# Fitting a nanobody to a HicB-like antitoxin

A protein surface that mixes oily side chains, charged groups and exposed backbone poses a problem for a binder. Covering the oily parts is favourable, but any polar group buried along the way loses its water and needs a new partner. The target here, a HicB-like antitoxin domain-containing protein from Ignavibacteria, offered such a surface across its strands and loops, and the binder was a nanobody (VHH).

Target sequence: MNDYLIVIEKTKTGFSAFSPDFPGCIATGKTKKDVERKINDALEFHIEGLKLEGESIPSPRSYSIYKKLSNEKRKTRVV

Starting nanobody: EVQLQASGGGLVQPGGSLRLSCAASGIIVDDYISSWYRQAPGKQREVVATITSDDLTAYQDSVEGRFTISRDMAKNTVYLQMNSLKPEDTAVYFCNAMSKDEGGRNYWGQGTQVTVSS

Predicted starting complex, target first:
């Protein structure tokens, strides 16, 4: 249950990262590496909060990801 | 005031198609991360498709190849085209828009029921 999808997107001021399995869980940072660390920490903190409150933890899911490149799409699979 | 209005659900036979619409006001959908979630009775709410402001799309494997998320900037609307529907797709579908800014505010639409039954 540890393999949640992390989506990283460039923003005007840096990067944002989120997981579709955890709506509202998002991190921002100036570098991709920084935001990767921050989102992992945010997810761990959120999951611990859910456990302490006795709430269900979302199951990790497999996704197919498509990113627009020039004039074609590429299929990308992340687990 | 931000509002997301989801519509387009209904009763359909297996193999059929539906298109869900999520009309937004108070935000510009192109600036947000948009997702469709679904929740079947007794199950957790789960994401089925996501589209980012940079047009990256992600699909849960159970719907990949059958569902397509898209947006129309002129109508400020996010769509979910659902083809080859199966009984296991039966659920209440919710649209969501999430801010990319600090705080990660979420906005949820009302649910729209999709029922796939022979």
């Amino acid at each position: 249950m540890n393999d949640y999808l992390i989506v990283i997107e460039k923003t005007k001021t840096g990067f944002s990262a989120f997981s579709p399995d955890f709506p509202g869980c998002i991190a921002t940072g100036k570098t991709k590496k920084d935001v990767e660390r921050k989102i992992n920490d945010a997810l761990e903190f959120h999951i611990e909060g859910l456990k302490l409150e006795g709430e269900s933890i979302p199951s990790p899911r497999s996704y197919s990801i498509y990113k627009k490149l020039s004039n074609e799409k590429r299929k990308t699979r992340v687990v | 005031e931000v509002q997301l209005q989801a519509s387009g659900g209904g009763l359909v036979q297996p193999g059929g198609s539906l298109r869900l619409s999520c009309a937004a006001s108070g935000i510009i959908v192109d600036d947000y991360i948009s997702s469709w979630y679904r929740q079947a009775p007794g199950k957790q709410r789960e994401v089925v498709a996501t589209i980012t402001s940079d047009d990256l799309t992600a699909y849960q494997d159970s719907v990949e190849g059958r569902f397509t998320i898209s947006r129309d900037m002129a109508k400020n609307t996010v769509y979910l085209q659902m083809n080859s529907l199966k009984p296991e797709d039966t659920a209440v579908y919710f649209c969501n828009a999430m801010s990319k800014d600090e705080g990660g505010r979420n906005y949820w639409g009302q649910g729209t029921q999709v029922t796939v039954s022979s």

All structures and binding outcomes below were computed, not measured in a laboratory. Residues are numbered sequentially along each chain, without an antibody numbering scheme, and every change was made in the binder.

In the starting model, the binder's CDR2 paired backbone to backbone with target S64 and Y66. Binder I33, T50, T52 and M98 gathered around target F18, while framework residues rested on target P20 and P23.

## Trial 1: D54->Q and N106->L

Here D54->Q and N106->L raised predicted binding. In CDR2, D54 had hydrogen-bonded to target E9 through backbone and formed a salt bridge with target K67. Q54 lost both links, but still packed against E9 and bonded to the backbone of target K10. In CDR3, L106 extended the old contact with target P23 to G24. Binder S53 lost its bonds to target E9, and binder K100 now lay against target I26.

Removing an acid beside a glutamate and covering a proline with leucine were both plausible gains, though their shares could not be separated. Both changes were carried forward.

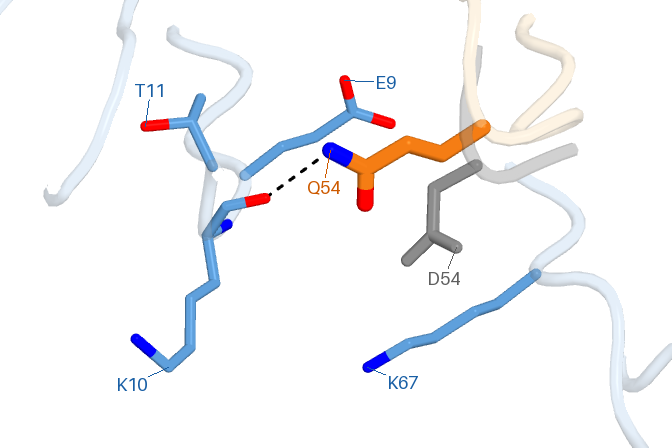
D54->Q near target E9, K10, T11 and K67, with the old side chain gray, the new one orange and target residues blue. These views use one predicted model apiece and draw its polar contacts as dashes; a bond that most other predictions lack is treated as absent in the text.

## Trial 2: D55->T and A58->Y

Benchmarked against the best design so far, the variant with D55->T and A58->Y ranked far lower for predicted binding. In CDR2, D55 had formed a salt bridge with target K68, and A58 had only grazed target S64 and I65. The variant had no reliable docked structure, so its new contacts were unknown. Losing the acid or adding a bulky ring could have been responsible.

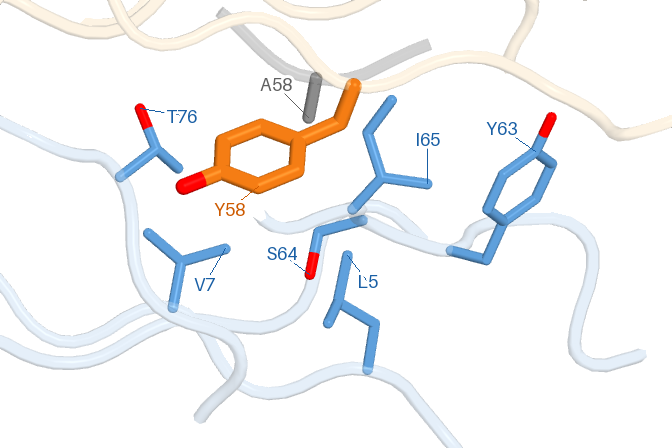
A58->Y near target V7, Y63, S64 and I65.

## Trial 3: Y59->L

Under Y59->L, the predicted affinity moved sharply downward, and the complex could not be modelled with confidence. This CDR2 tyrosine had paired its backbone with target S64 and laid its ring against target Y66. Leucine has the same backbone groups, so the loss suggested that the tyrosine side chain helped hold the pairing in place.

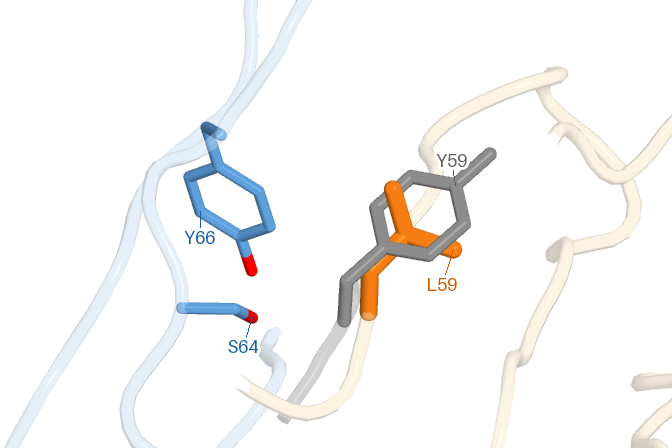
Y59->L beside target S64 and Y66.

## Trial 4: G104->Y

If G104->Y were made, binding would probably be severely compromised, according to the prediction. G104 in CDR3 had only brushed target G24 and I26, and the variant found no dependable pose. Those light contacts did not explain the result, but the loop may have needed glycine's small size or backbone freedom.

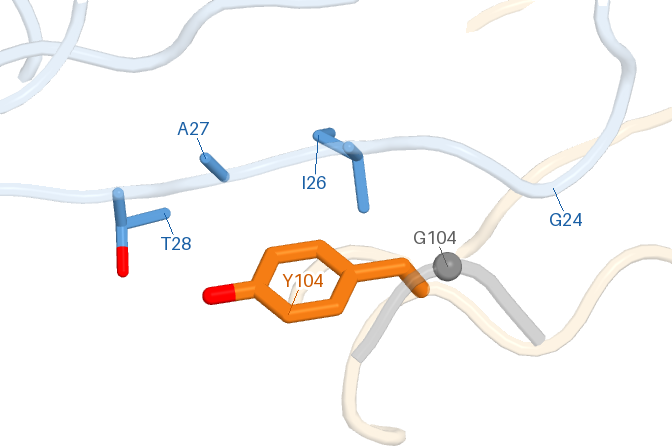
G104->Y overlaid on the earlier pose, near target G24, I26 and T28.

## Trial 5: Q54->M and Y59->F

In our computational screen, Q54->M with Y59->F was predicted to weaken binding greatly, leaving the docking uncertain. Methionine lacked the amide with which Q54 could bond to the backbone of target K10. Phenylalanine kept a ring for target Y66 but dropped the hydroxyl. Either loss might have mattered, so this trial could not show whether a ring alone sufficed at binder position 59.

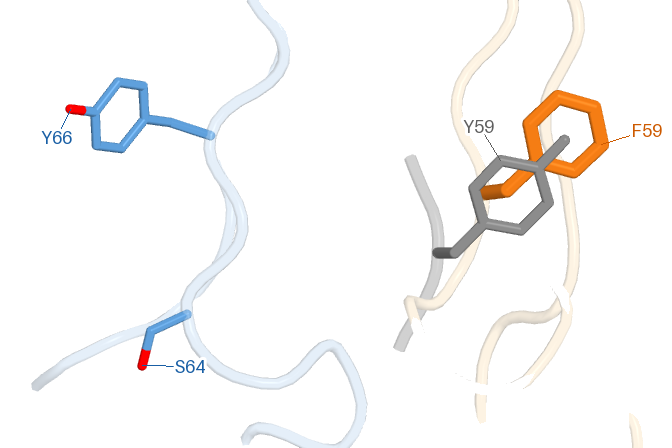
Y59->F beside target S64 and Y66.

## Trial 6: S99->H, K100->N and L106->M

Consider S99->H, K100->N and L106->M, all in CDR3. Relative to the best design so far, predicted affinity was greatly lowered, with no trustworthy pose. S99 had skimmed target I26, K100 had packed against it, and L106 had covered target P23 and G24. Asparagine offered less hydrocarbon than lysine and methionine was more flexible than leucine, but no single cause could be identified.

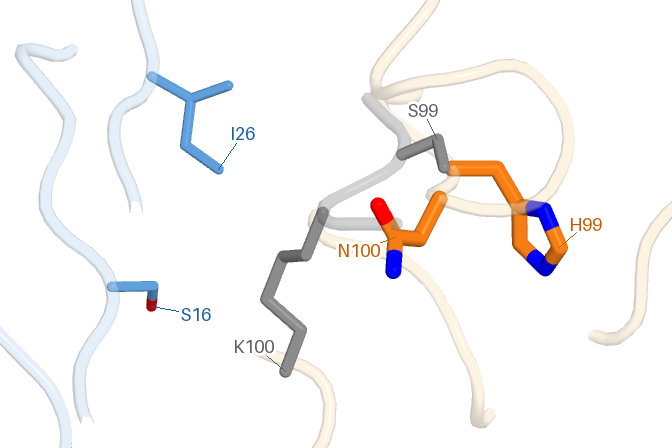
K100->N and S99->H overlaid on the earlier pose, near target S16 and I26.

## Trial 7: A58->N, Y59->R and L106->G

Here A58->N, Y59->R and L106->G lowered predicted binding steeply, and no convincing complex emerged. Together they put a polar amide near target I65, replaced the ring on target Y66 with a charged chain, and removed the side chain covering target P23. Each could have weakened nonpolar packing.

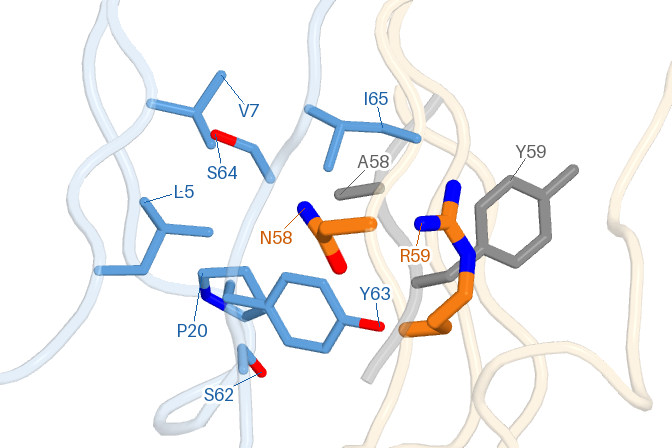
A58->N and Y59->R near target V7, Y63, S64 and I65.

## Trial 8: L106->T

Against the best design so far, the L106->T variant ranked far lower for predicted binding and could not be placed reliably. Threonine is shorter and more polar than leucine, and probably covered target P23 and G24 less well. As a lone change, it gave direct evidence that leucine mattered here.

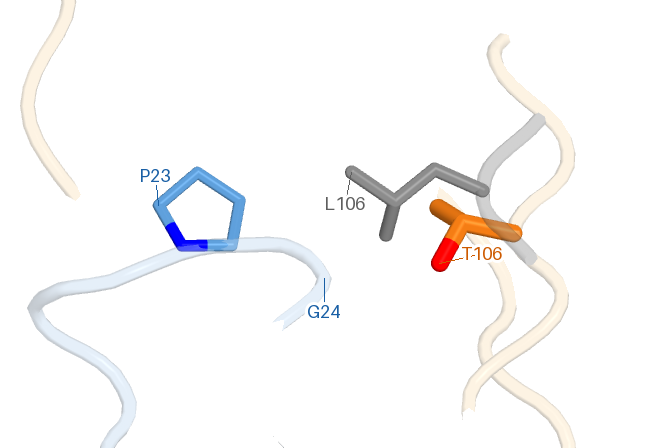
L106->T beside target P23 and G24.

## Trial 9: I33->M, T52->I and G104->L

Under I33->M, T52->I and G104->L, computed affinity fell a long way and the pose became uncertain. I33 in CDR1 and T52 in CDR2 had both packed against target F18, and T52 had also hydrogen-bonded to target E9. Isoleucine could not supply that side-chain bond. Reshaping position 33 or filling out the CDR3 glycine may also have contributed.

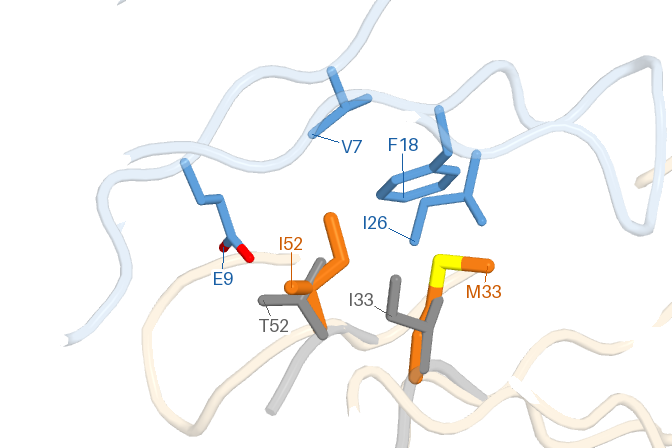
T52->I and I33->M overlaid on the earlier pose, near target E9, F18 and I26.

## Trial 10: L56->I and M98->F

With L56->I and M98->F, the prediction was that binding would be badly compromised, and it yielded no credible pose. L56 in CDR2 had touched target V7 and I65, while M98 in CDR3 had fitted against target F18, G24 and I26. Both replacements were hydrophobic, which pointed to shape as the problem. A rigid ring, for example, cannot bend as methionine does.

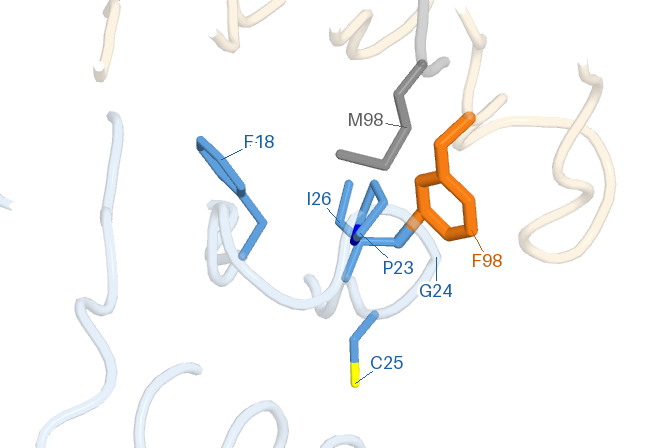
M98->F near target F18, G24 and I26.

## Trial 11: T52->K, L56->F and Y59->S

The combination of T52->K, L56->F and Y59->S was predicted to weaken binding severely, with no settled pose. Lysine might have complemented target E9, but it was much longer than the threonine fitted between E9 and F18. Phenylalanine added bulk near target V7, and serine removed the ring from target Y66. Any benefit from the charge was evidently outweighed.

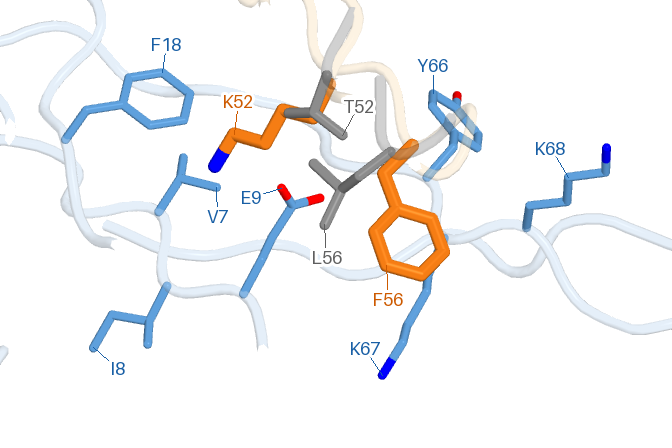
L56->F and T52->K overlaid on the earlier pose, near target V7, E9, F18 and K67.

## Trial 12: D55->T

Consider D55->T on its own. Predicted affinity was greatly lowered and no reliable complex formed, so this change could have accounted for trial 2 without help from A58->Y. Threonine gave up the salt bridge with target K68. It also branches close to the backbone, which may have opposed the bend that CDR2 needed here.

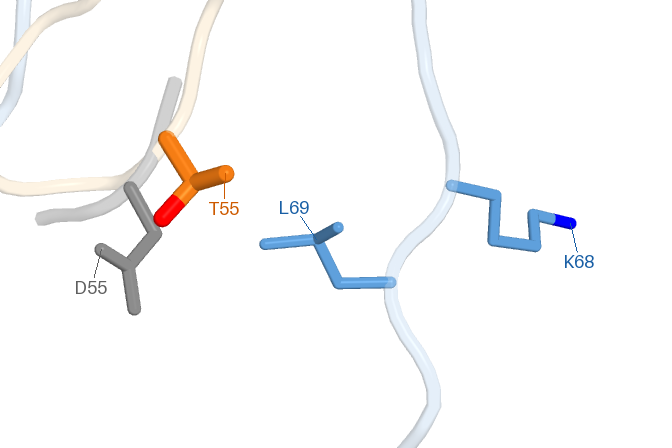
D55->T near target K68 and L69.

## Trial 13: I33->V, T52->N and N96->Q

Here I33->V, T52->N and N96->Q lowered predicted binding sharply, leaving the arrangement unresolved. Valine shortened one contact with target F18. Asparagine could still form hydrogen bonds, but lacked threonine's shape for the space beside target E9 and F18. N96 in CDR3 had scarcely reached target P23. Disturbed packing around F18 was a plausible but unproven cause.

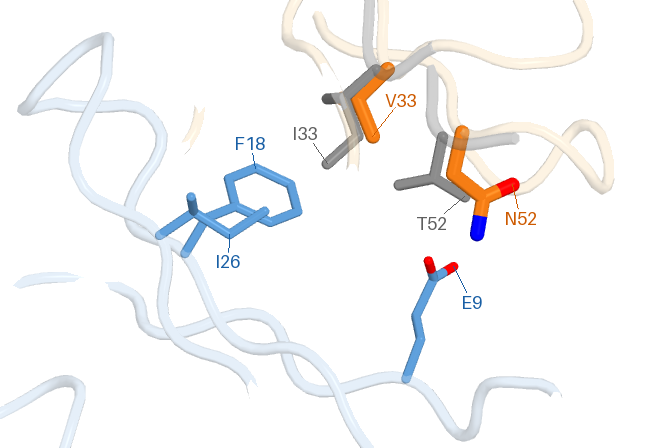
T52->N and I33->V overlaid on the earlier pose, near target E9, F18 and I26.

## Trial 14: K100->Y

Benchmarked against the best design so far, the K100->Y variant ranked higher for predicted binding. K100 had packed only against target I26. Y100 kept that contact, added target S16 and hydrogen-bonded to target E9. Tyrosine seemed to suit this mixed patch, offering a ring for the nonpolar surface and a hydroxyl for the acid.

Elsewhere, binder Q60 gained contact with target Y63, and binder D61 lost a bond to the backbone of target S64. The change was carried forward.

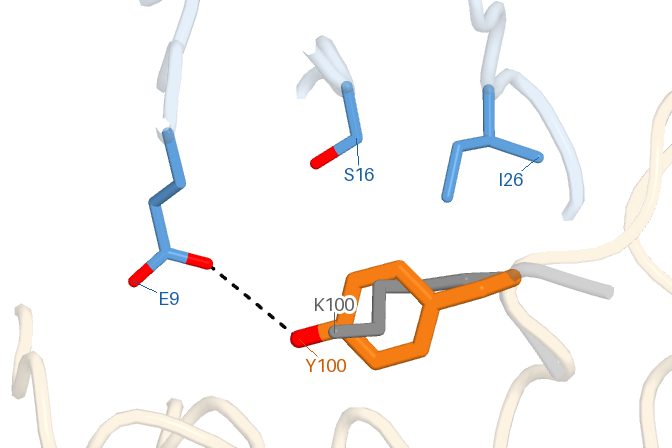
K100->Y near target E9, S16 and I26.

## Trial 15: I33->T

Under I33->T, predicted affinity dropped steeply and the binder had no dependable placement. Threonine kept isoleucine's branching but was smaller and polar. Since nothing else changed, the result suggested that target F18 needed a substantial hydrophobic partner from CDR1.

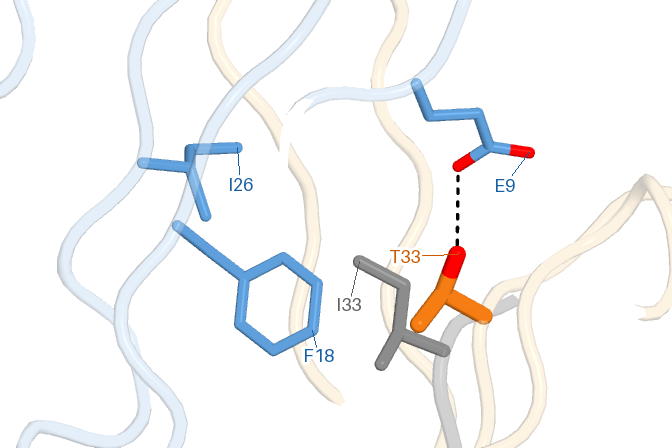
I33->T near target E9, F18 and I26.

## Trial 16: S34->M, T57->L and M98->Q

If S34->M, T57->L and M98->Q were made, binding would be expected to suffer. Position 34 in CDR1 had no steady target contact before or after. L57 in CDR2 kept the backbone bond to target Y66 and added packing against it. Q98 gained a bond to the backbone of target G24 but lost methionine's packing against target F18, G24 and I26. That exchange was the likeliest cost, although an internal effect of M34 remained possible.

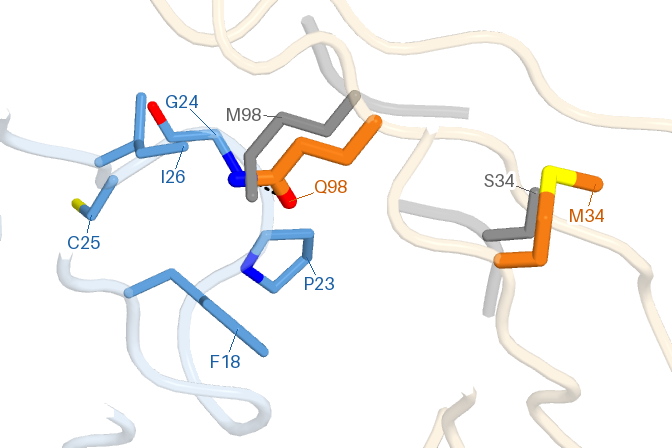
M98->Q and S34->M, with target F18, G24 and I26.

## Trial 17: D55->G, T57->L and A58->I

In our computational screen, D55->G, T57->L and A58->I were together predicted to strengthen binding. D55 had by then only packed against target K68, whereas G55 paired with its backbone. Glycine's tolerance here suggested that loop shape mattered more than charge, which also fitted the threonine result. L57 again added packing against target Y66. I58 reached target V7, Y63 and I65, a hydrophobic patch that alanine had left largely uncovered.

Meanwhile binder L56 left target V7 and I65, and binder Q54 exchanged its bond to target K10 for contact with T11. No change could take sole credit, and all three were carried forward.

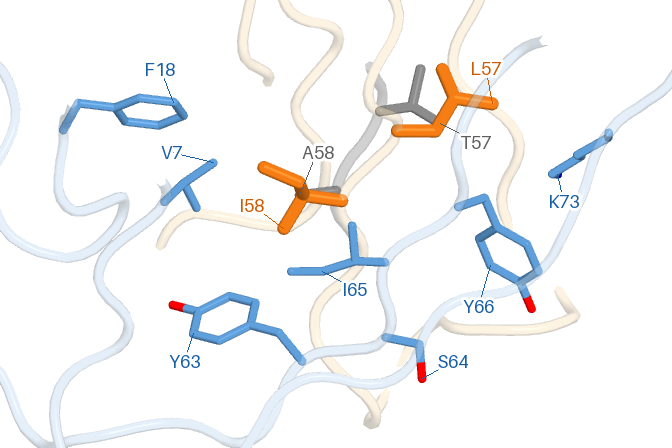
A58->I and T57->L near target V7, Y63, I65 and Y66.

## Trial 18: G55->H, Y59->N and Y100->S

Consider G55->H, Y59->N and Y100->S. Relative to the best design so far, predicted affinity was greatly lowered. H55 lost the backbone bond to target K68. N59 paired with target Y63 instead of S64, and binder L57 paired with target I65, suggesting that the strand had slipped by one residue. S100 lost the bond to target E9 and only skimmed the surface that tyrosine had covered. Any of these losses could have contributed.

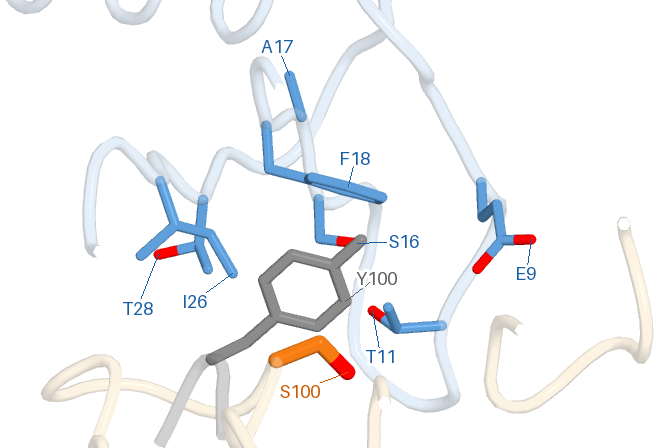
Y100->S near target E9, T11, S16, F18 and I26.

## Trial 19: I33->A, G104->F and L106->V

Here I33->A, G104->F and L106->V lowered predicted binding markedly, and no reliable pose remained. The changes shrank the side chains covering target F18 and P23 and put a ring on the CDR3 glycine. The result agreed with the earlier single changes at all three positions.

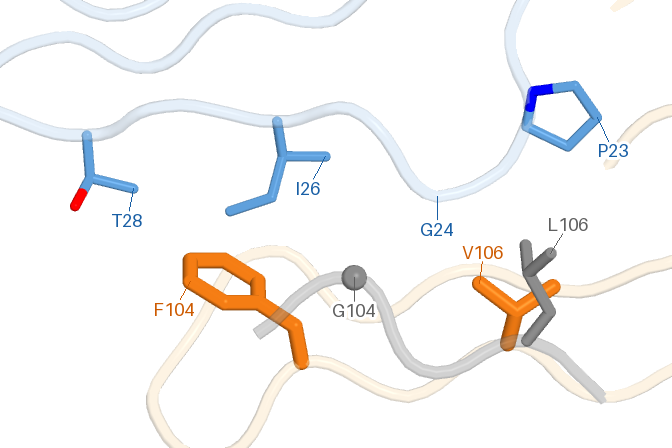
G104->F and L106->V overlaid on the earlier pose, near target P23, G24 and I26.

## What this target wants from a binder

The best design overall came from trial 17 and carried D54->Q, D55->G, T57->L, A58->I, K100->Y and N106->L. Its predicted binding was far better than that of the starting nanobody, and its interface was modelled with confidence.

Final nanobody: EVQLQASGGGLVQPGGSLRLSCAASGIIVDDYISSWYRQAPGKQREVVATITSQGLLIYQDSVEGRFTISRDMAKNTVYLQMNSLKPEDTAVYFCNAMSYDEGGRLYWGQGTQVTVSS

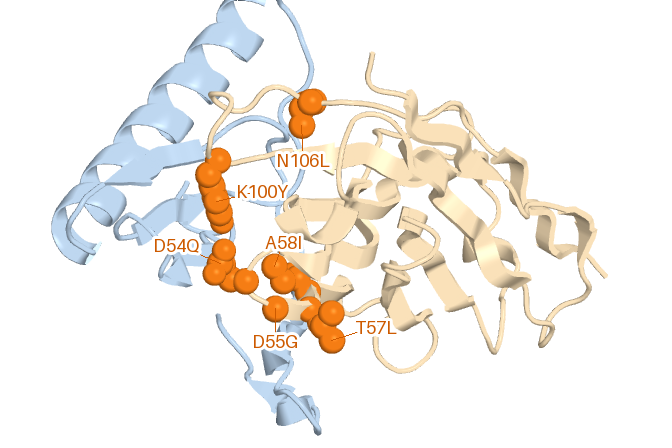
The whole final complex, with the target pale blue, the binder pale orange and the changed side chains as orange spheres.

The predictions favoured a CDR2 that paired with the target's backbone at S64, Y66 and K68. Along it, binder G55 offered flexibility, L57 and Y59 packed against target Y66, and I58 covered target V7, Y63 and I65. Support for G55, L57 and I58 came only as a group.

They also favoured well-fitted hydrophobic side chains, with binder I33 and M98 on target F18 and binder L106 on target P23 and G24. Around target E9, the preferred partners were neutral and polar: binder T52, Q54 and especially Y100. Salt bridges came from the framework, where binder E46, D61 and E64 met target R61, R77 and K75, although these were never varied.

The predictions argued against smaller or more polar residues at binder positions 33 and 106, replacing Y59, threonine at 55 and bulk at G104. Less directly, they discouraged replacing T52 or trading the packing of M98 for a hydrogen bond.